Side-chain recognition between a helical minibinder and a bacterial HhH-GPD domain

A protein surface rich in lysine and arginine poses an awkward chemical problem. Its charges attract carboxylates, but water competes for every ion pair, and the occasional acidic or hydrocarbon side chain calls for a different partner. A bacterial HhH-GPD domain-containing protein presented such a surface, built mostly from helices, to a 78-residue minibinder.

Target sequence: MDEEFIDKWSNIDVDEYEYNNIIKLVKNDIETENTITESTFERIINWKSARSKGYTRKREYEEYKNTFTEILTTENKLEKLKGLYGIGVSIASTILHFIYPDNYPIIDVRTIEALQLLGYIDKDVKMTDIRDTIEGYNSYCSKIFELSKKVKRKLREVDKALFKFHKIKSL

Starting binder sequence: GMTKQEALDEIERLAPESKSPREEAERFFEFLKRLDESLGFDEEAKAMVAKLRRRYEAGEDVQTVLDLMDDLVRDIYQ

A model of the two together, with the target as the first chain:
């Protein structure tokens, strides 16, 4: 993967309007409320996965609110988020990405499969071992950070390129 | 035909109304059939649904197939 790959695959019309809105909303929520508010949390889930909203809507926002505040000052952020009902590693990484877009890549089936297709992750590694564990996320992050540094692009740009590559090549 | 929000609302209900991930997947495939009847999928979308059905029947991780179906619906409305 090089800069040419990122330029080729990240120049796709993705709905960046909502992504950019959520970035701004999270920043404002933290500055004014010291948390992610209910409306912003719902937008994150809607942006990431309609399926996940089917789980999280069964619980009251108040079950999540204190954890969203706590992770702002704790070291084990992913572990704490993963403990919430309906919040797996993929959703937790998405929440952390919107708070710290330069430090937490979003992990997803599609980007993992893209990395396997490109040979950066062994094709025989189980999806559940990468996607569903803290250790798998840490390994995924190491690959994304390595690529981000190599191509001199932000995590989000690497993410978009992998997403588009998967979308085109997985047929 | 069915709007994007109506489709996302249908998907949102699949998990809580299903007793297992496999039941959710079967209901999601049924939903995709109804969506095709409503919108008229192009050949690329039809091919992707067929590929996801084959991966599911081959015993691939059900959550993976479910996530890919969610993504497919979002792509159809782009």
């Amino acid at each position: 993967m090089d800069e040419e790959f990122i330029d080729k695959w990240s120049n796709i019309d993705v709905d960046e309007y909502e992504y950019n809105n959520i970035i701004k909303l999270v920043k404002n929520d933290i500055e004014t409320e010291n948390t992610i508010t209910e409306s912003t949390f719902e937008r994150i889930i809607n942006w990431k996965s309609a399926r996940s909203k089917g789980y999280t809507r069964k619980r009251e926002y108040e079950e999540y609110k204190n954890t969203f505040t706590e992770i702002l000052t704790t070291e084990n952020k992913l572990e704490k988020l993963k403990g919430l009902y309906g919040i797996g590693v993929s959703i937790a990484s998405t929440i952390l990405h919107f708070i710290y877009p330069d430090n937490y890549p979003i992990i997803d089936v599609r980007t993992i499969e893209a990395l396997q297709l490109l040979g950066y992750i062994d094709k025989d590694v189980k999806m559940t071992d990468i996607r569903d564990t803290i250790e798998g996320y840490n390994s995924y992050c190491s690959k994304i950070f390595e690529l981000s540094k190599k191509v001199k692009r932000k995590l989000r740009e690497v993410d978009k390129a992998l997403f588009k590559f998967h979308k085109i090549k997985s047929l | 035909g069915m709007t994007k929000q109506e489709a996302l609302d249908e998907i949102e209900r699949l998990a809580p109304e299903s007793k297992s991930p496999r039941e959710e997947a079967e209901r999601f495939f049924e939903f995709l059939k109804r969506l095709d009847e409503s919108l008229g999928f192009d050949e690329e979308a039809k091919a992707m649904v067929a590929k996801l059905r084959r991966r599911y029947e081959a015993g691939e991780d059900v959550q993976t197939v479910l996530d890919l179906m969610d993504d497919l619906v979002r792509d159809i409305y782009q």

All structures and binding outcomes here were computed, and none was tested by experiment. Each mutant was compared with the parent sequence, meaning the best design up to that point. Mutated positions belong to the binder, whose helix 1 lay along the target's Ala50 to Lys58, while helix 3 met the target's C-terminus and helix 4 ran past its Arg51, Val109 and Arg110.

1. Bearing the Glu44Phe mutation, the binder was predicted to bind with about unchanged strength, and it was not kept. Glu44, in helix 3, had rested against the target's terminal Leu171. The phenyl ring preserved that contact and also reached target Lys167, which lost its hydrogen bond to binder Gln78. The position appeared to accept either an acid or an aromatic ring.

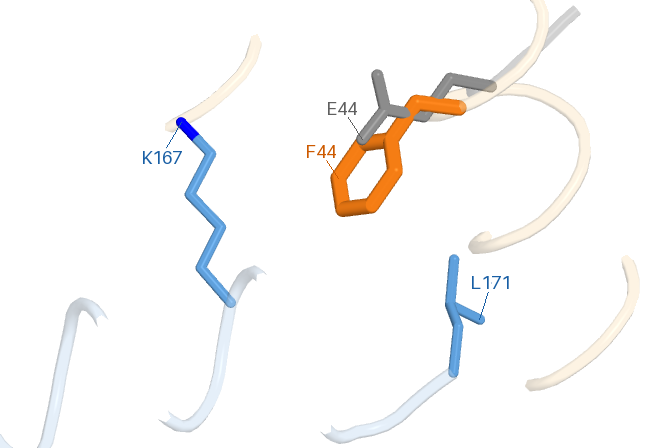
Glu44Phe beside target Lys167 and Leu171, with the old side chain gray, the new one orange and the target's residues blue. Throughout, dashed lines are the polar contacts of just the one model drawn; the text counts only contacts that most of the models share.

2. Thr64Asp, in helix 4, hurt predicted binding greatly and was discarded. Threonine had lain against target Val109 and hydrogen-bonded to target Arg131. Aspartate formed a salt bridge with that arginine and exchanged Val109 for Met127, while the binder's Asp61 and Asp75 lost their bridges to the target's Arg131 and Lys167, respectively. Placing a carboxylate among hydrophobic side chains may have cost more than the new ion pairing returned.

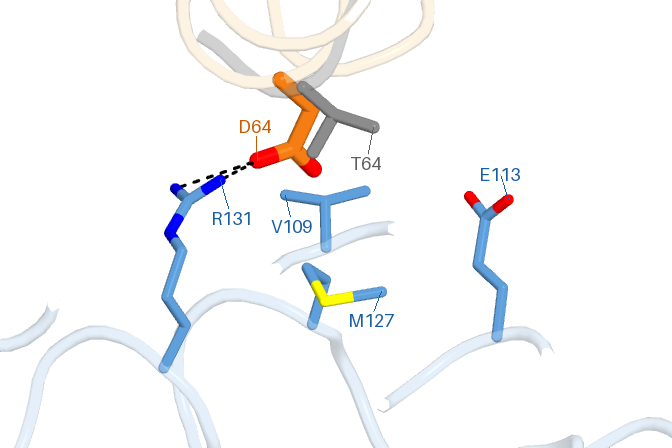
Thr64Asp with target Val109, Glu113, Met127 and Arg131.

3. As a variant of the parent sequence, Leu68Lys was a far weaker binder in the prediction, and it was rejected. Leu68, one turn further along helix 4, had fitted against the target's Val109 and Arg110. Lysine still touched Val109 and gained a salt bridge to target Glu113, but left Arg110. A flexible, charged chain was probably a poor substitute for branched hydrocarbon here.

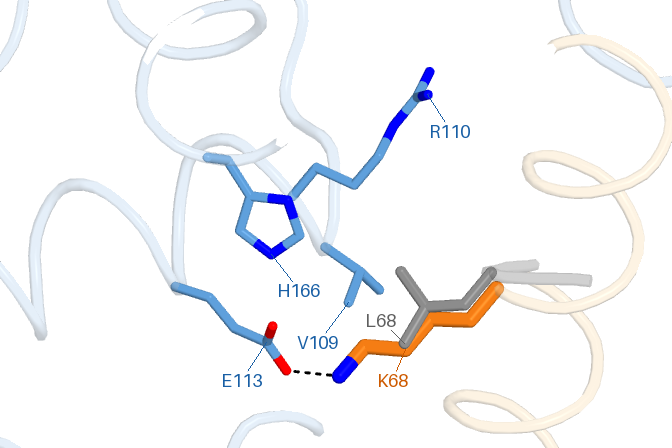
Leu68Lys with target Val109, Arg110, Glu113 and His166.

4. In the Arg74Met mutant, the binder's computed hold on the target was essentially unchanged, so the parent stood. Arg74, late in helix 4, had donated a hydrogen bond to the backbone of target Asn46. Methionine could not do so and only grazed the target's Asn46 and Trp47. Either the bond was worth little, or a new bridge from binder Asp67 to target Arg131 compensated.

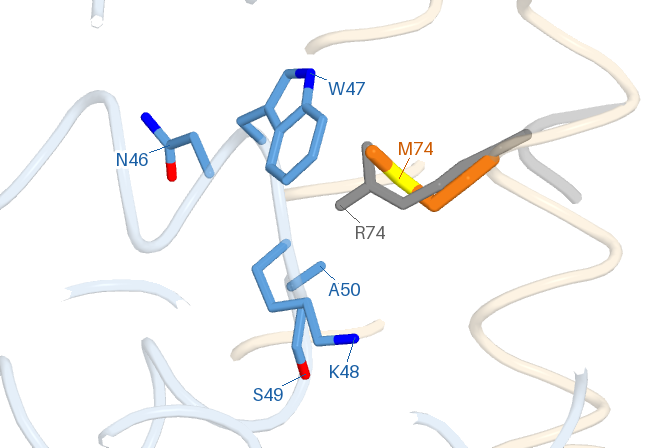
Arg74Met beside the target segment from Asn46 to Ala50.

5. When Glu12Tyr was assessed, it was predicted to bind about as strongly as the parent, and it was not adopted. Glu12, in helix 1, had touched the target's Lys53 and Arg57, forming a salt bridge with the latter. Tyrosine gave up the bridge but lay against both residues and target Ala50, which lost contact with binder Leu8. Aromatic surface may have roughly replaced the charge attraction.

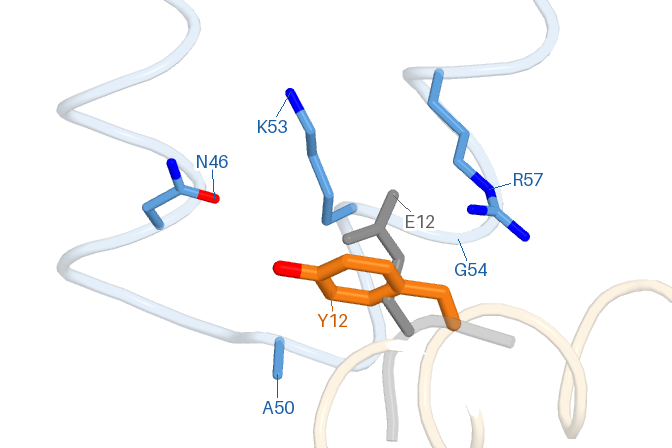
Glu12Tyr with target Ala50, Lys53, Gly54 and Arg57.

6. For predicted binding, Leu68Ser was strongly detrimental, and leucine was retained. Where leucine had covered the target's Val109 and Arg110, the short serine scarcely reached Val109, and binder Asp75 also lost its bridge to target Lys167. Taken with the lysine mutant, this suggested that position 68 needed both bulk and nonpolar character.

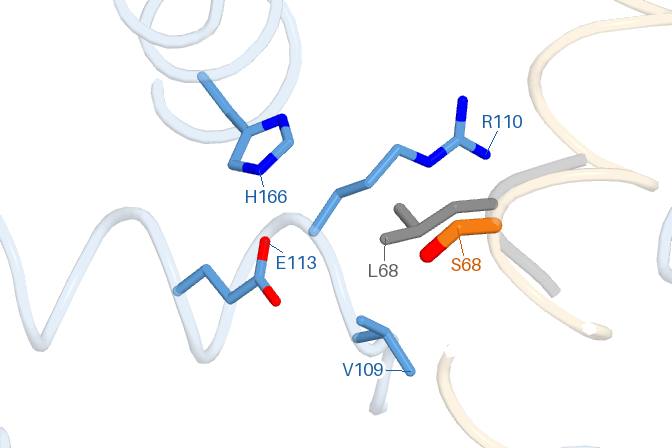
Leu68Ser with target Val109, Arg110, Glu113 and His166.

7. With Gln63Leu, the modelled binder bound about as well as before, and the mutation was set aside. The amide of Gln63, near the start of helix 4, had hydrogen-bonded to target Arg51, whereas leucine merely brushed the target's Arg51 and Arg131. The binder's Glu24 and Asp67 still paired with Arg51, which perhaps made a neutral partner dispensable.

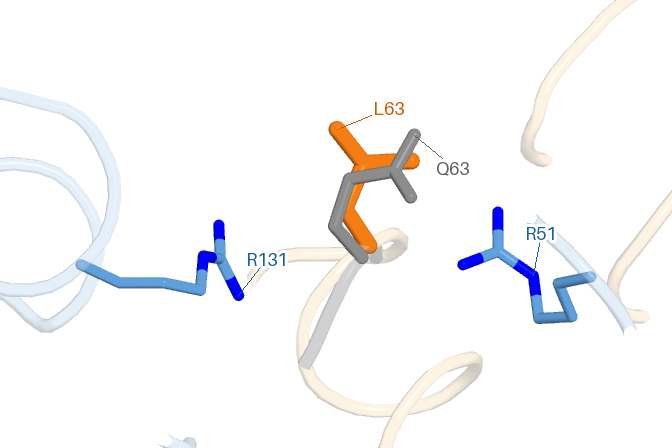
Gln63Leu with target Arg51 and Arg131.

8. Thr64Glu did great harm to predicted binding and was dropped. Glutamate kept threonine's contact with target Val109 and added Met127, but it lost the hydrogen bond to target Arg131 and brought its charge close to target Glu113. The result matched that of aspartate, suggesting that this partly hydrophobic patch, with an acid nearby, disfavored a carboxylate of either length.

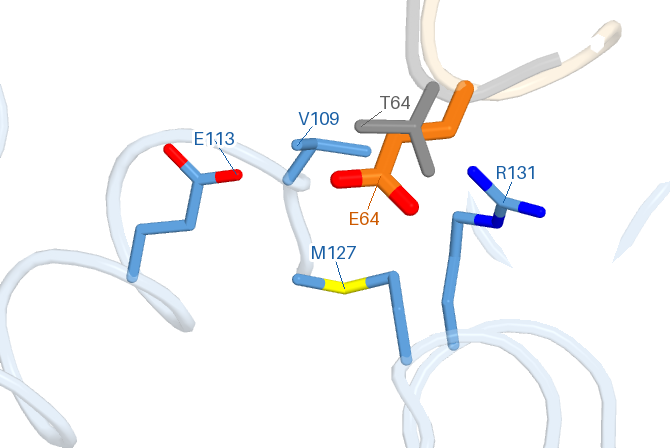
Thr64Glu with target Val109, Glu113, Met127 and Arg131.

9. Relative to the parent sequence, Asp70Trp was computed to be a weaker binder, and it was not carried forward. From helix 4, Asp70 had formed hydrogen bonds with target Ser49 and the backbone of target Ala50 and Arg51. Tryptophan lay over the same residues without those bonds, and binder Leu8 lost touch with Ala50. A small carboxylate suits exposed backbone NH groups, and the indole's larger surface apparently could not make up for it.

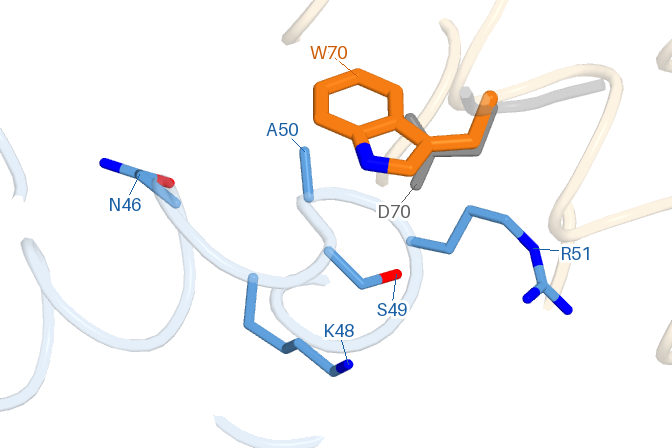
Asp70Trp with target Ser49, Ala50 and Arg51.

10. In the Pro16Leu mutant, the predicted hold on the target was stronger, and this became the parent sequence. Leucine, in helix 1, touched the same target residues as proline, Gly54 and Lys58. Its neighbors gained, however: binder Ala15 met the target's Arg51 and Gly54, and binder Glu12 added a salt bridge to target Lys53, although the distant bridge from binder Asp75 to target Lys167 lapsed. Leucine's reach and restored backbone NH may have let the helix settle more closely.

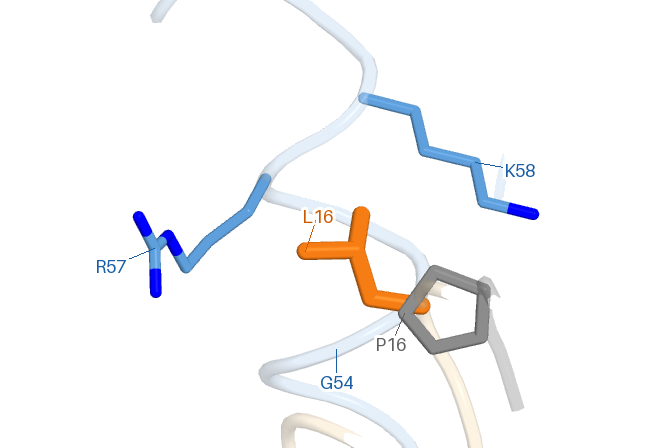
Pro16Leu with target Gly54, Arg57 and Lys58.

11. On assessment, Glu24Lys was expected to bind far less strongly than the new parent, and it was discarded. Glu24, in helix 2, had formed a salt bridge with target Arg51 and a hydrogen bond with target Tyr55. Lysine kept the hydrogen bond but not the bridge, and binder Ala15 lost contact with the target's Gly54 and Tyr55. Reversing the charge beside Arg51 probably both removed an attraction and unsettled helix 1.

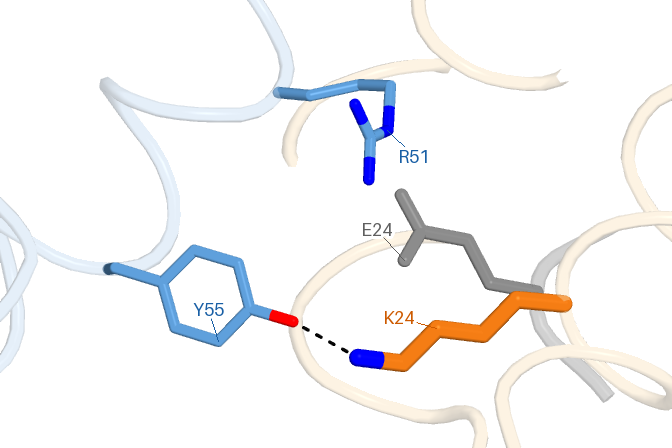
Glu24Lys with target Arg51 and Tyr55.

12. For computed binding, Thr64Gly was about neutral, and threonine stayed. Glycine gave up the hydrogen bond to target Arg131 and made only slight contact with that residue and Val109, while binder Asp75 regained its bridge to target Lys167. Threonine's own interactions thus seemed expendable, so the acidic mutants had probably suffered from what they introduced.

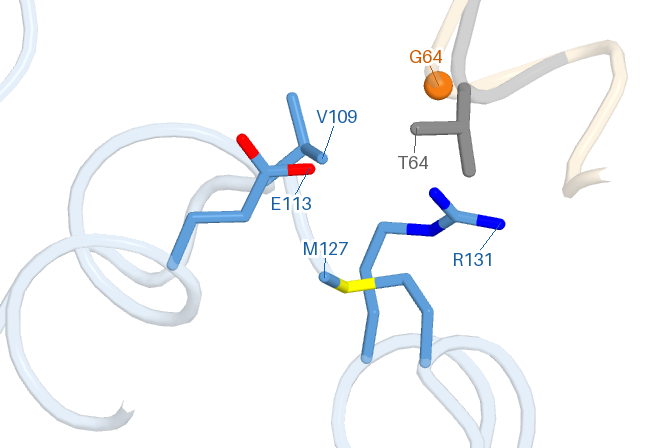
Thr64Gly with target Val109, Glu113, Met127 and Arg131.

13. Carrying Leu16Val, the binder was predicted to bind less strongly, so leucine remained. Valine still touched the target's Gly54 and Lys58, but binder Ala15 lost its close fit against the target's Gly54 and Tyr55, gaining a backbone hydrogen bond to Tyr55 instead. Binder Glu24 also lost its bond to that tyrosine. Like proline, valine is shorter than leucine and less suited to a helix, which may explain why both fared worse.

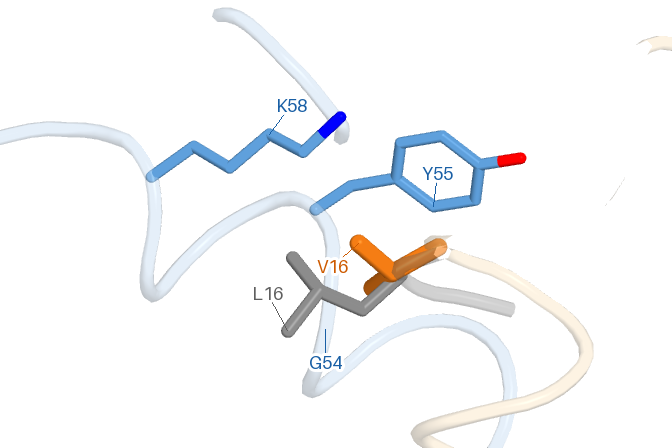
Leu16Val with target Gly54, Tyr55 and Lys58.

14. Glu12Ala made little difference to predicted binding and was not kept. Glutamate had by now bridged to the target's Lys53 and Arg57, whereas alanine only touched Lys53. Binder Asp9, one turn earlier in helix 1, took over the pairing with both basic residues. This substitution by a neighbor plausibly masked the loss.

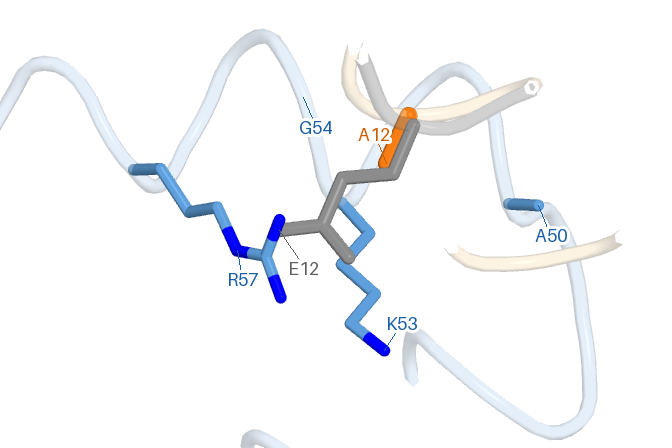
Glu12Ala with target Ala50, Lys53, Gly54 and Arg57.

15. As a mutant of the parent, Leu66Gly was a stronger binder in the model, and it became the parent sequence, with Leu16 retained. Leu66, in helix 4, had pressed against target Arg51, which glycine hardly touched. Binder Glu24 came to rest against target Tyr55 and binder Asp71 against target Phe163, while binder Asp70 traded its hydrogen bond to target Ser49 for simple contact. Removing bulk may have eased the fit around Arg51, although the contacts did not clearly explain the gain.

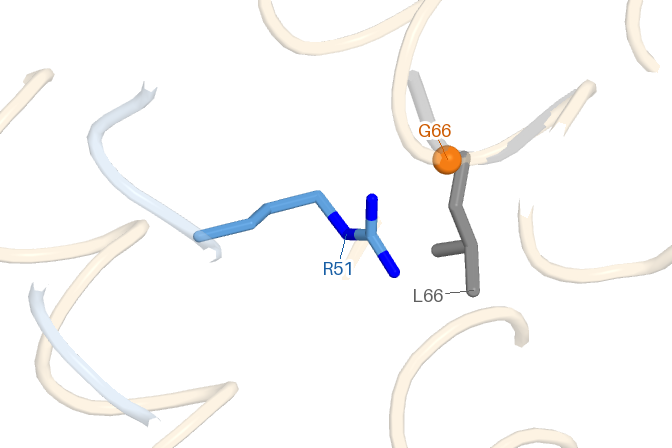
Leu66Gly beside target Arg51.

16. In the Thr64Asp mutant of this new parent, the predicted hold on the target was far weaker, and the mutation was again rejected. Aspartate replaced threonine's hydrogen bond to target Arg131 with a salt bridge and touched target Met127, this time without leaving Val109. Loss of the Val109 contact therefore could not be the general explanation, and the charge itself remained the likelier cause.

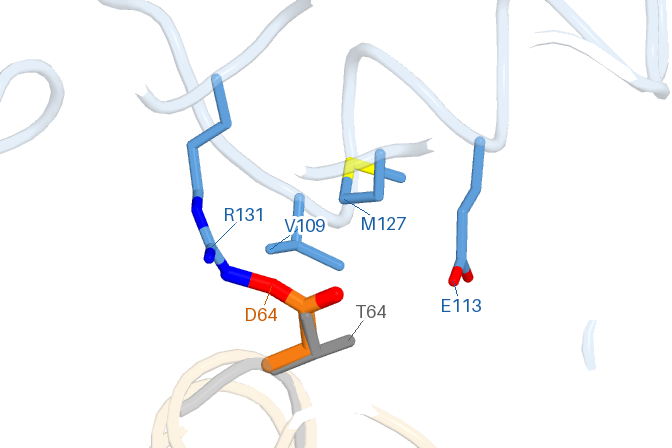
Thr64Asp with target Val109, Glu113, Met127 and Arg131.

17. When Lys51Val was evaluated, it was predicted to bind less strongly than the parent and was set aside. The binder's Lys51 had reached from helix 3 to hydrogen-bond with the backbone of target Ser170. Valine made no lasting contact with the target, and binder Asp71 parted from target Phe163. A long donor side chain seemed useful for tethering the target's C-terminal end.

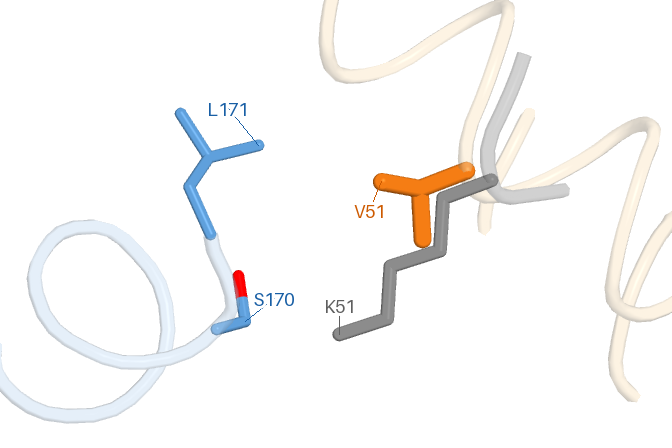
Lys51Val with target Ser170 and Leu171.

18. For modelled binding, Asp71Ser was detrimental, and aspartate was retained. Asp71, in helix 4, had formed a salt bridge with target Arg110 and touched target Phe163, despite lying near target Asp108. Serine removed the like-charge pairing and still touched Arg110, but offered it only a hydrogen bond and lost Phe163. The ion pair and the extra contact apparently outweighed the repulsion.

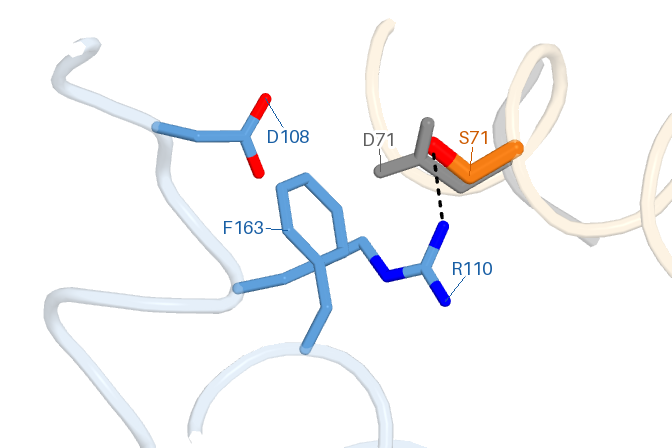
Asp71Ser with target Asp108, Arg110 and Phe163.

The best design overall was Pro16Leu/Leu66Gly. It was predicted to bind far better than the starting design, with an interface modelled at high confidence.

Final binder sequence: GMTKQEALDEIERLALESKSPREEAERFFEFLKRLDESLGFDEEAKAMVAKLRRRYEAGEDVQTVGDLMDDLVRDIYQ

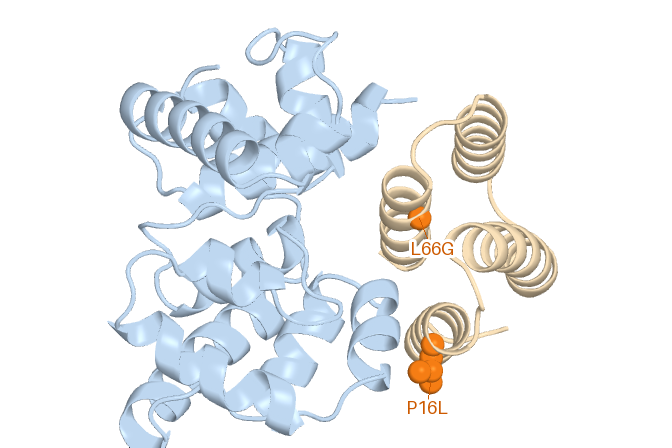
The final complex, with the target pale blue, the binder pale orange and the mutated positions, Pro16Leu/Leu66Gly, as orange spheres.

The predictions favored carboxylates at particular binder positions: Glu24 against target Arg51, Asp70 against the backbone of target Ala50 and Arg51, and Asp71 against target Arg110. They favored leucine at binder position 68, against target Val109, and at position 16, over target Gly54 and Lys58. A long hydrogen-bond donor at binder position 51 suited the backbone of target Ser170, and glycine was preferred to leucine at position 66, beside target Arg51. Binder positions 12, 44, 63 and 74 tolerated the replacements tried.

The largest predicted penalties came from an acid at binder position 64, where threonine or glycine sufficed, from lysine or serine at position 68, and from lysine at position 24. A new salt bridge rescued neither Asp64 nor Lys68. On this basic surface, the predictions favored acids aimed at Arg51 and Arg110, with uncharged side chains facing Val109.